The target was the endonuclease subunit of the Holliday junction resolvasome RuvABC, from Lactobacillales.

Here is its sequence: MKLIAFDQSTTCTGYCVMEMDSMKIVESDVFKPKGPTNDRIRKTVKKCIRLCDDHQPTFVFIEGIQVQRNPKVYEVLAKLQGTLEICLEEKGYIVNVVKASEWRKLVGIKTVGRSNLKREAMNMVAEIYQLDVPEDECEAILFARAFAKGDD

And here is the starting minibinder: SLLAELQAKILQLLKELMDALLAMMSNGIQEDKHKEAVKKAEELKNYFKEALEVTGRSMDDVPEAEKNYNAFKNEKSLEGLRDFIRTVVEVMKQ

A model of the two together, with the target as the first chain:
């Protein structure tokens, strides 16, 4: 059985489809839509739905929005999260909104500061999977890994 | 219809149990939270059984559901709760 994790934004969305229990990556990449903000939201939501329809994951994880310095950025990310969550739920997927701090705790990330967090994510993915892939893809891989194997 | 009402109740319980699963994965299993989640898992199992019967099936067609429910209820197996939720989701897609 598979899960999919999305580290979504309007400019670059990292995603990972992962086999549960084995934690093997089935597919991971980044998606960088072009155009005005609402068009990028539509393209991102359509891509995420397509990935879910193609892979038929049991669980879908999307990143919960965090407080933003710029209120307009917060508003745009909230629109993306809400649209993605509702559209996937209407197609019958079990969607889970998870804050980055929550999944980072589960994979043992203790670093503070955004640039340090991204570097640590890249180092962990390189160590575990021997992959050299973009930051947002690395974060999606670790996000998926946090939930792919349930430790009792 | 009866099936549609059962599906709506099942979907709501699936969301609540998944929230409980994620919380217990993050914070550990507290006894009061486990008892609450077992009550919801029992309700889900009962509605799932009814939905199977409406479609001409029974819990005997999905024996892993009862096994995984009991692993969560009796052994506090979070893997059991996850696999119970997973089985209900996969069967209800059909």
């Amino acid at each position: 059985m598979k899960l999919i994790a999305f580290d979504q934004s309007t400019t670059c969305t990292g995603y990972c489809v992962m086999e549960m229990d084995s934690m093997k990556i089935v597919e991971s990449d980044v998606f960088k839509p072009k155009g005005p903000t609402n068009d990028r939201i539509r393209k991102t939501v359509k891509k995420c739905i397509r990935l879910c329809d193609d892979h038929q994951p049991t669980f879908v994880f999307i990143e919960g929005i965090q407080v933003q310095r710029n209120p307009k950025v917060y508003e745009v990310l909230a629109k993306l999260q809400g649209t993605l969550e509702i559209c996937l739920e209407e197609k019958g997927y079990i969607v889970n909104v998870v804050k980055a701090s929550e999944w980072r705790k589960l994979v043992g990330i203790k670093t503070v500061g955004r640039s340090n967090l991204k570097r640590e994510a890249m180092n962990m993915v390189a160590e575990i999977y021997q992959l050299d892939v973009p930051e947002d893809e690395c974060e999606a891989i670790l996000f998926a890994r946090a939930f792919a194997k349930g430790d009792d | 219809s009866l099936l549609a009402e059962l599906q709506a109740k099942i979907l709501q319980l699936l969301k609540e149990l998944m929230d409980a699963l994620l919380a217990m994965m993050s914070n550990g299993i507290q006894e009061d939270k486990h008892k609450e989640a077992v009550k919801k898992a029992e309700e889900l199992k009962n509605y799932f059984k009814e939905a199977l019967e409406v479609t001409g099936r029974s819990m005997d067609d999905v024996p892993e559901a009862e096994k995984n429910y009991n692993a969560f209820k009796n052994e506090k197996s979070l893997e059991g709760l996850r696999d119970f939720i997973r089985t209900v989701v996969e069967v209800m897609k059909q």

Every structure and change in binding I'll describe was predicted, not measured.

## Candidate 1: Arg82Lys

What Arg82Lys, in the binder's fourth helix, did to predicted binding was reduce it relative to the start, our running best. Lysine kept the positive charge but offered fewer hydrogen-bond donors. Neither design could be placed reliably on the target, so contacts could not explain the loss.

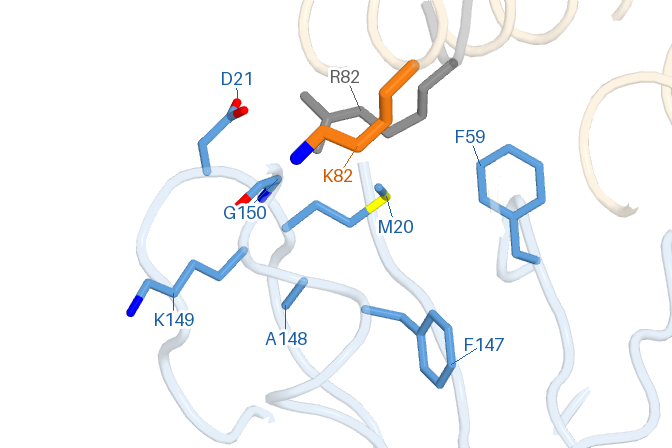
Arg82Lys, with the old side chain gray, the new one orange and target residues blue, including Met20, Asp21 and Phe147. Here and below, any dashes link polar atoms that lie close in one sampled model; the description keeps to bonds found in a majority of the models.

## Candidate 2: Lys15Phe

Given Lys15Phe, in the binder's first helix, expected binding was diminished. A flexible, charged side chain became an aromatic ring, but the placement stayed uncertain, and so did the cause.

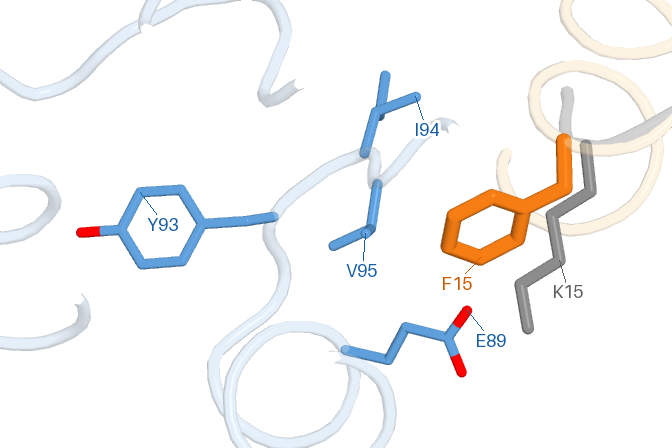
Lys15Phe beside target Glu89, Tyr93, Ile94 and Val95.

## Candidate 3: Arg82Glu

With Arg82Glu on the binder, predicted binding went down against the running best. This reversed a charge on helix 4, with no trustworthy complex to interpret.

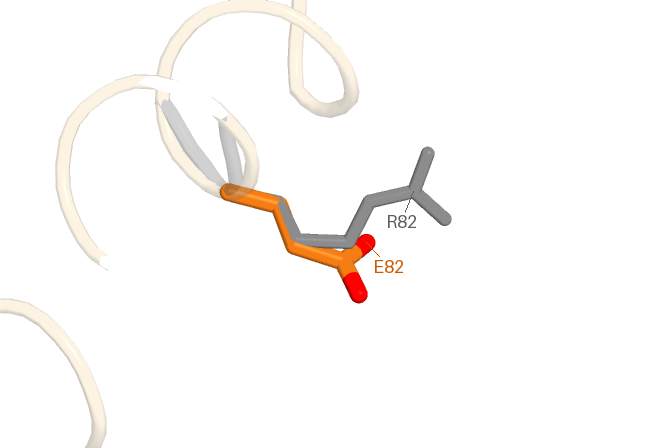
Arg82Glu, with the old binder laid onto the new pose and no target residue near enough to draw.

## Candidate 4: Leu14His

The binder bearing Leu14His performed about like the running best in the predictions. A polar ring replaced a greasy side chain on helix 1 without settling where the binder sat, and we stayed with the start.

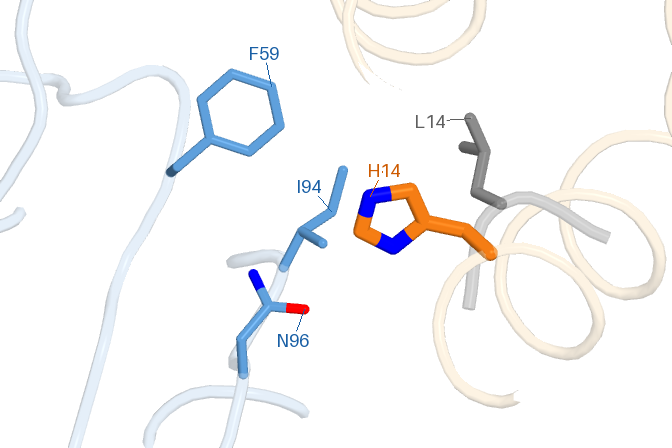
Leu14His with target Phe59, Ile94 and Asn96.

## Candidate 5: Arg82Tyr and Arg86Trp

Together, Arg82Tyr and Arg86Trp were expected to weaken the complex. Helix 4 traded two positive charges for bulky rings. With paired substitutions and no dependable contacts, neither could be singled out.

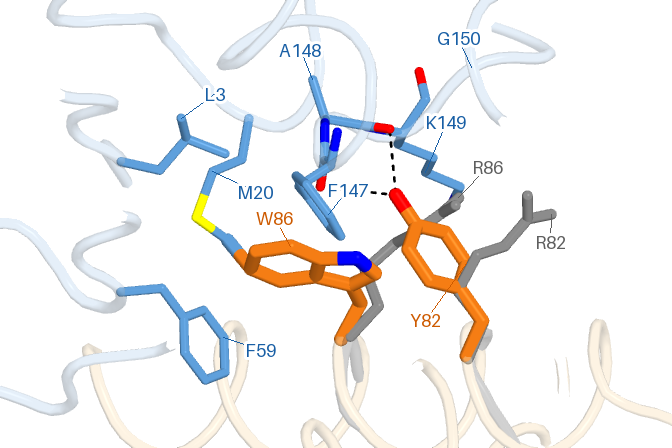
Arg82Tyr and Arg86Trp near target Met20, Phe59 and Phe147, with the old binder overlaid on the new pose.

## Candidate 6: Arg82Leu

For Arg82Leu, computed binding was lower, again without a reliable placement. Basic, acidic and hydrophobic replacements had now all lost ground, suggesting that something particular to arginine mattered here.

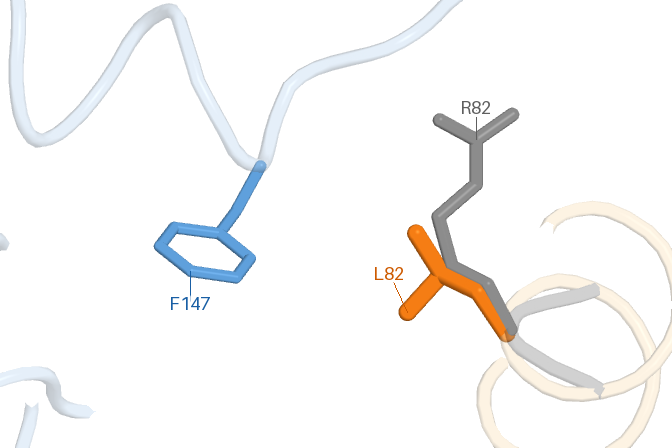
Arg82Leu near target Phe147, with the old binder overlaid on the new pose.

## Candidate 7: Val89Met

What Val89Met did to modelled binding was reduce it. A compact, branched side chain on helix 4 became long and flexible, but the docking was too uncertain to tell us why that hurt.

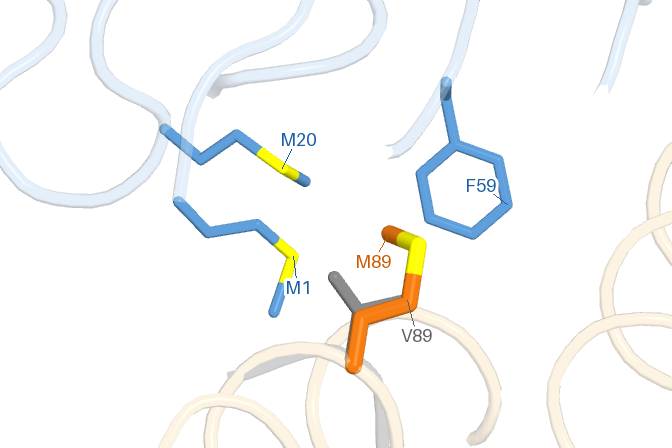
Val89Met near target Met1, Met20 and Phe59, with the old binder overlaid on the new pose.

## Candidate 8: Glu90Met

Given Glu90Met, one position further along, the prediction was for diminished binding. The binder lost a carboxylate, though any partners on the target remained unresolved.

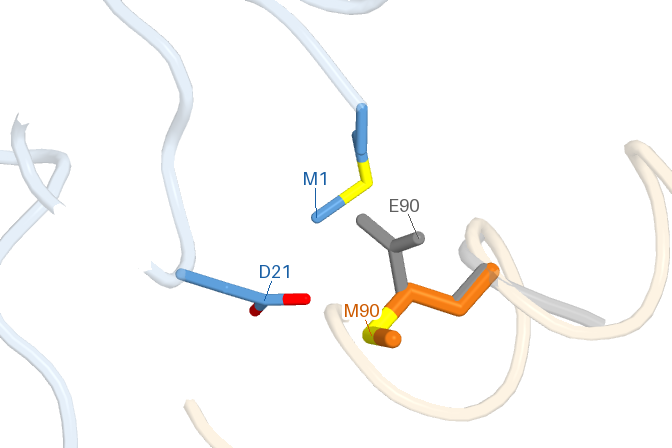
Glu90Met near target Met1 and Asp21, with the old binder overlaid on the new pose.

## Candidate 9: Leu22Glu and Arg82Lys

With Leu22Glu on helix 1 and Arg82Lys on helix 4, predicted binding went down. No clear pose emerged, and since Arg82Lys had already hurt alone, the glutamate's share was unknown. The start remained the running best.

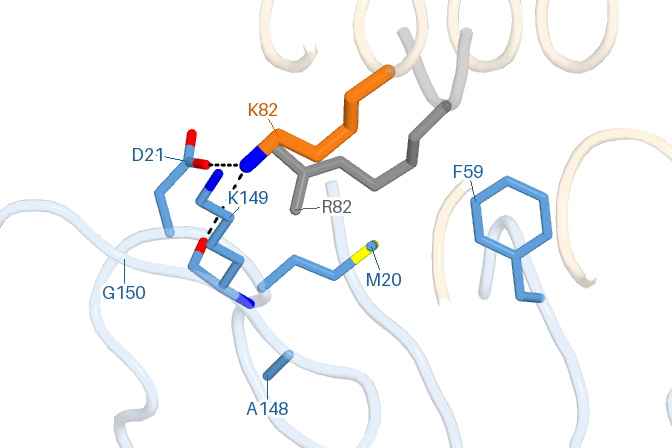
Arg82Lys from this pair, with target Met20, Asp21 and Phe59.

## Candidate 10: Ser26Val

The binder bearing Ser26Val far outperformed the running best in predicted binding, and took its place. Where the serine version had no settled position, this one docked convincingly. Val26, on helix 1, rested against target Glu102 and Leu106, while its backbone hydrogen-bonded to target Lys105.

Valine offers two methyl groups where serine has a small polar side chain. These plausibly covered the target's leucine and the carbon stem of its glutamate, anchoring this end of the helix.

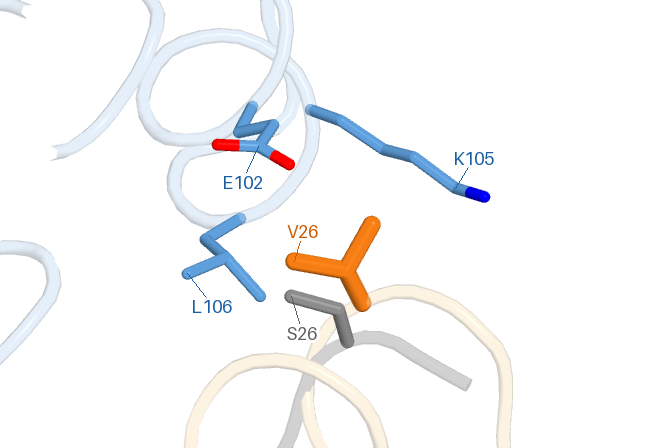
Ser26Val with target Glu102, Lys105 and Leu106.

## Candidate 11: Val89His

Val89His, on helix 4, was expected to weaken the complex, and was not kept. Valine had nestled against target Thr58 and Ile94. Histidine retained Ile94 and hydrogen-bonded to the backbone of target Gly92, but let go of Thr58, which binder Arg86 now touched.

Elsewhere, binder Lys93 exchanged its bonds to the backbone of target Gln56 and Pro57 for one to the Gln56 side chain, and binder Glu79 approached the like-charged target Asp21. As methionine had also fared worse, position 89 probably suited a compact side chain.

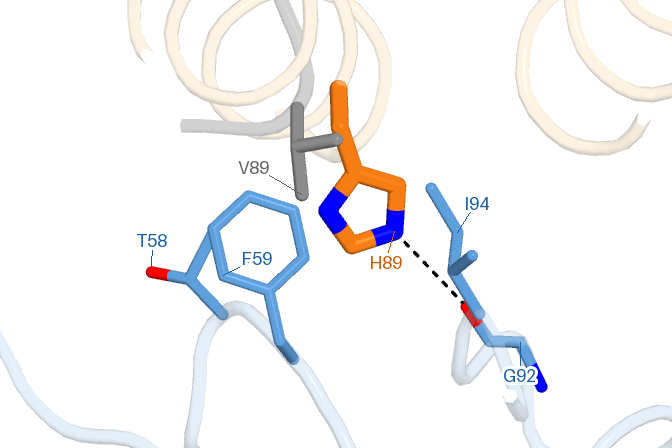
Val89His with target Thr58, Phe59, Gly92 and Ile94.

## Candidate 12: Glu79Ser

For Glu79Ser, computed binding was higher, giving us a new running best. The glutamate, early in helix 4, had only grazed target Asp151. Serine lay against target Gly150 and bonded through its backbone to target Asp152. Binder Ser77 and the backbone of Leu78 also gained hydrogen bonds to Asp152, although binder Lys93 lost its bond to the backbone of target Gln56.

The target ended in two aspartates, so removing a nearby negative charge likely let that tail settle closer.

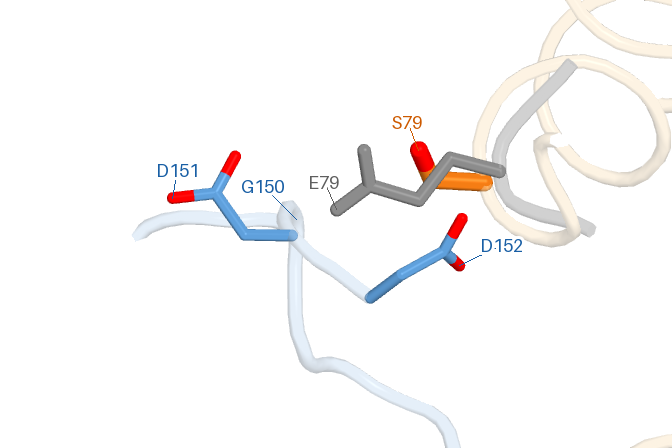
Glu79Ser with target Gly150, Asp151 and Asp152.

## Candidate 13: Leu22Ile

What Leu22Ile did to predicted binding was improve it, and it was carried forward. On helix 1, leucine had leaned on target Phe147, whereas isoleucine reached Asn96 as well. Binder Lys93 regained its bond to the backbone of target Gln56, while binder Ser77 lost its bond to target Asp152.

These side chains are the same size but branch at different points, so the gain may have come from a better match in shape.

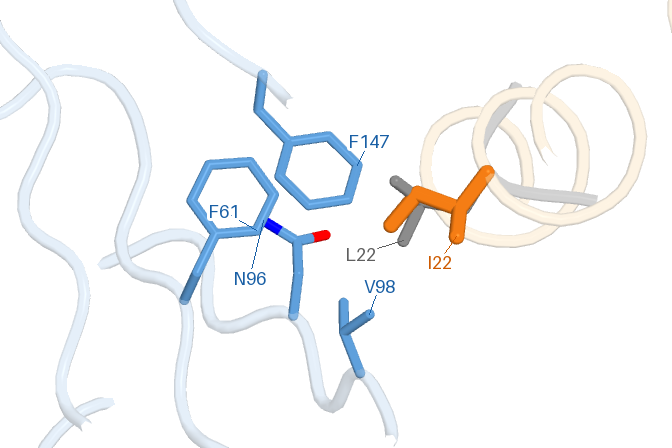
Leu22Ile with target Phe61, Asn96, Val98 and Phe147.

## Candidate 14: Leu11Arg and Leu14Ala

Given Leu11Arg and Leu14Ala, both on helix 1, expected binding improved, and both joined the running best. Leu11 had hardly reached target Ile94, but arginine lay against both Ile94 and Gly92. Position 14 went the other way, with alanine only brushing the Ile94 that leucine had covered.

Meanwhile, binder Lys15 gained a salt bridge to target Glu85, a hydrogen bond to the backbone of target Val95, and another from its own backbone to target Asn96. Perhaps the pair let the helix sit closer to the target's strand, but neither substitution was tried alone.

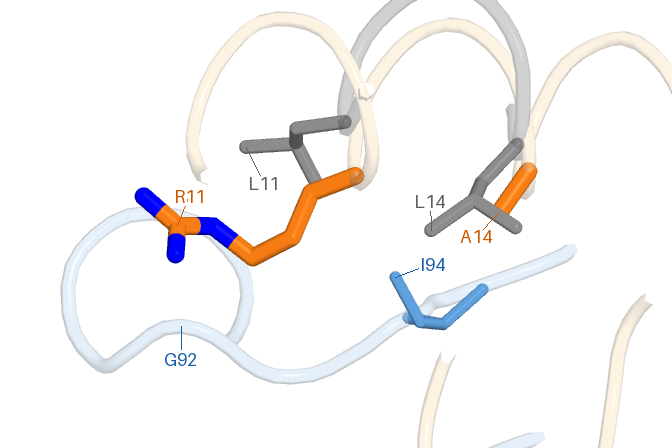
Leu11Arg and Leu14Ala with target Gly92 and Ile94.

## Candidate 15: Ser79Lys and Lys93Arg

With Ser79Lys and Lys93Arg, at opposite ends of helix 4, predicted binding was about flat, and neither was kept. Lys79 touched target Gly150 and preserved serine's backbone bond to target Asp152. Arg93, like lysine before it, bonded to the backbone of target Gln56 and Pro57. The replacements apparently did much the same jobs.

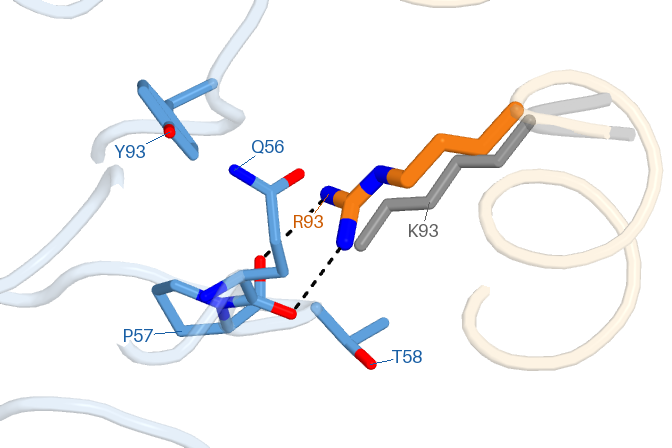
Lys93Arg with target Gln56, Pro57, Thr58 and Tyr93.

## Candidate 16: Val26Leu and Ser77Lys

The binder bearing Val26Leu and Ser77Lys was predicted to perform like the running best, which stayed in place. Leucine kept valine's contacts and added packing against target Lys105. In a binder loop, Ser77 had only skimmed target Asp152, and lysine found no lasting partner. Position 26 seemed to tolerate a larger hydrophobic group, though opposing effects could have cancelled.

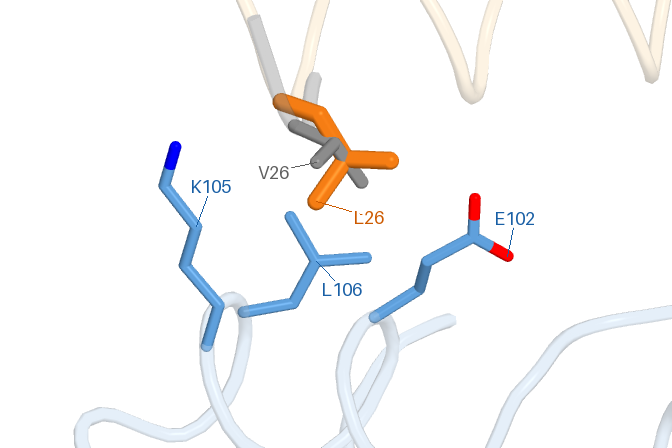
Val26Leu with target Glu102, Lys105 and Leu106.

## Candidate 17: Lys15His

Lys15His was expected to leave the complex about as strong, and was not adopted. Histidine kept the hydrogen bonds to target Val95 and Asn96 but lost the salt bridges to Glu85 and Glu89, and binder Met18 slipped off target Asn96. Those salt bridges may therefore have added little, as often happens when water competes for charged groups.

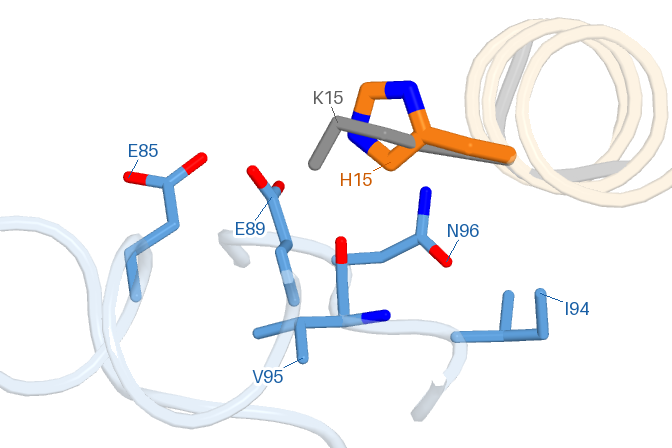
Lys15His with target Glu85, Glu89, Val95 and Asn96.

## What the predictions favored

The overall best was candidate 14, carrying Leu11Arg, Leu14Ala, Leu22Ile, Ser26Val and Glu79Ser. It had a confidently modelled interface and far better predicted binding than the start.

Here is its sequence: SLLAELQAKIRQLAKELMDALIAMMVNGIQEDKHKEAVKKAEELKNYFKEALEVTGRSMDDVPEAEKNYNAFKNEKSLSGLRDFIRTVVEVMKQ

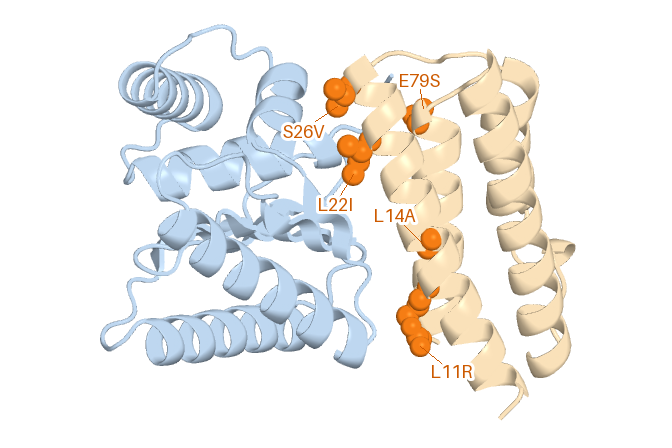
The final complex, with the target pale blue, the binder pale orange and side chains that differ from the start as orange spheres.

So what did this target want? On binder helix 1, the predictions favored a hydrophobic residue at 26 above all, facing target Leu106. Binder Met18, Ile22 and Met25 continued that surface across target Phe59, Phe61 and Phe147. Binder Arg11 and Ala14 were favored as a pair, and position 15 accepted either lysine or histidine as a hydrogen-bonding partner.

On helix 4, they favored Arg82, which in the final model bridged to target Asp21 and bonded to the backbone of Phe147, Ala148 and Lys149. Binder Arg86 also paired with Asp21, compact Val89 and polar Glu90 met target Thr58, and a basic residue at 93 reached the target's backbone.

The predictions argued against replacing binder Arg82, enlarging Val89, putting phenylalanine at 15 or methionine at 90, and leaving a negative charge at 79 beside the target's acidic tail.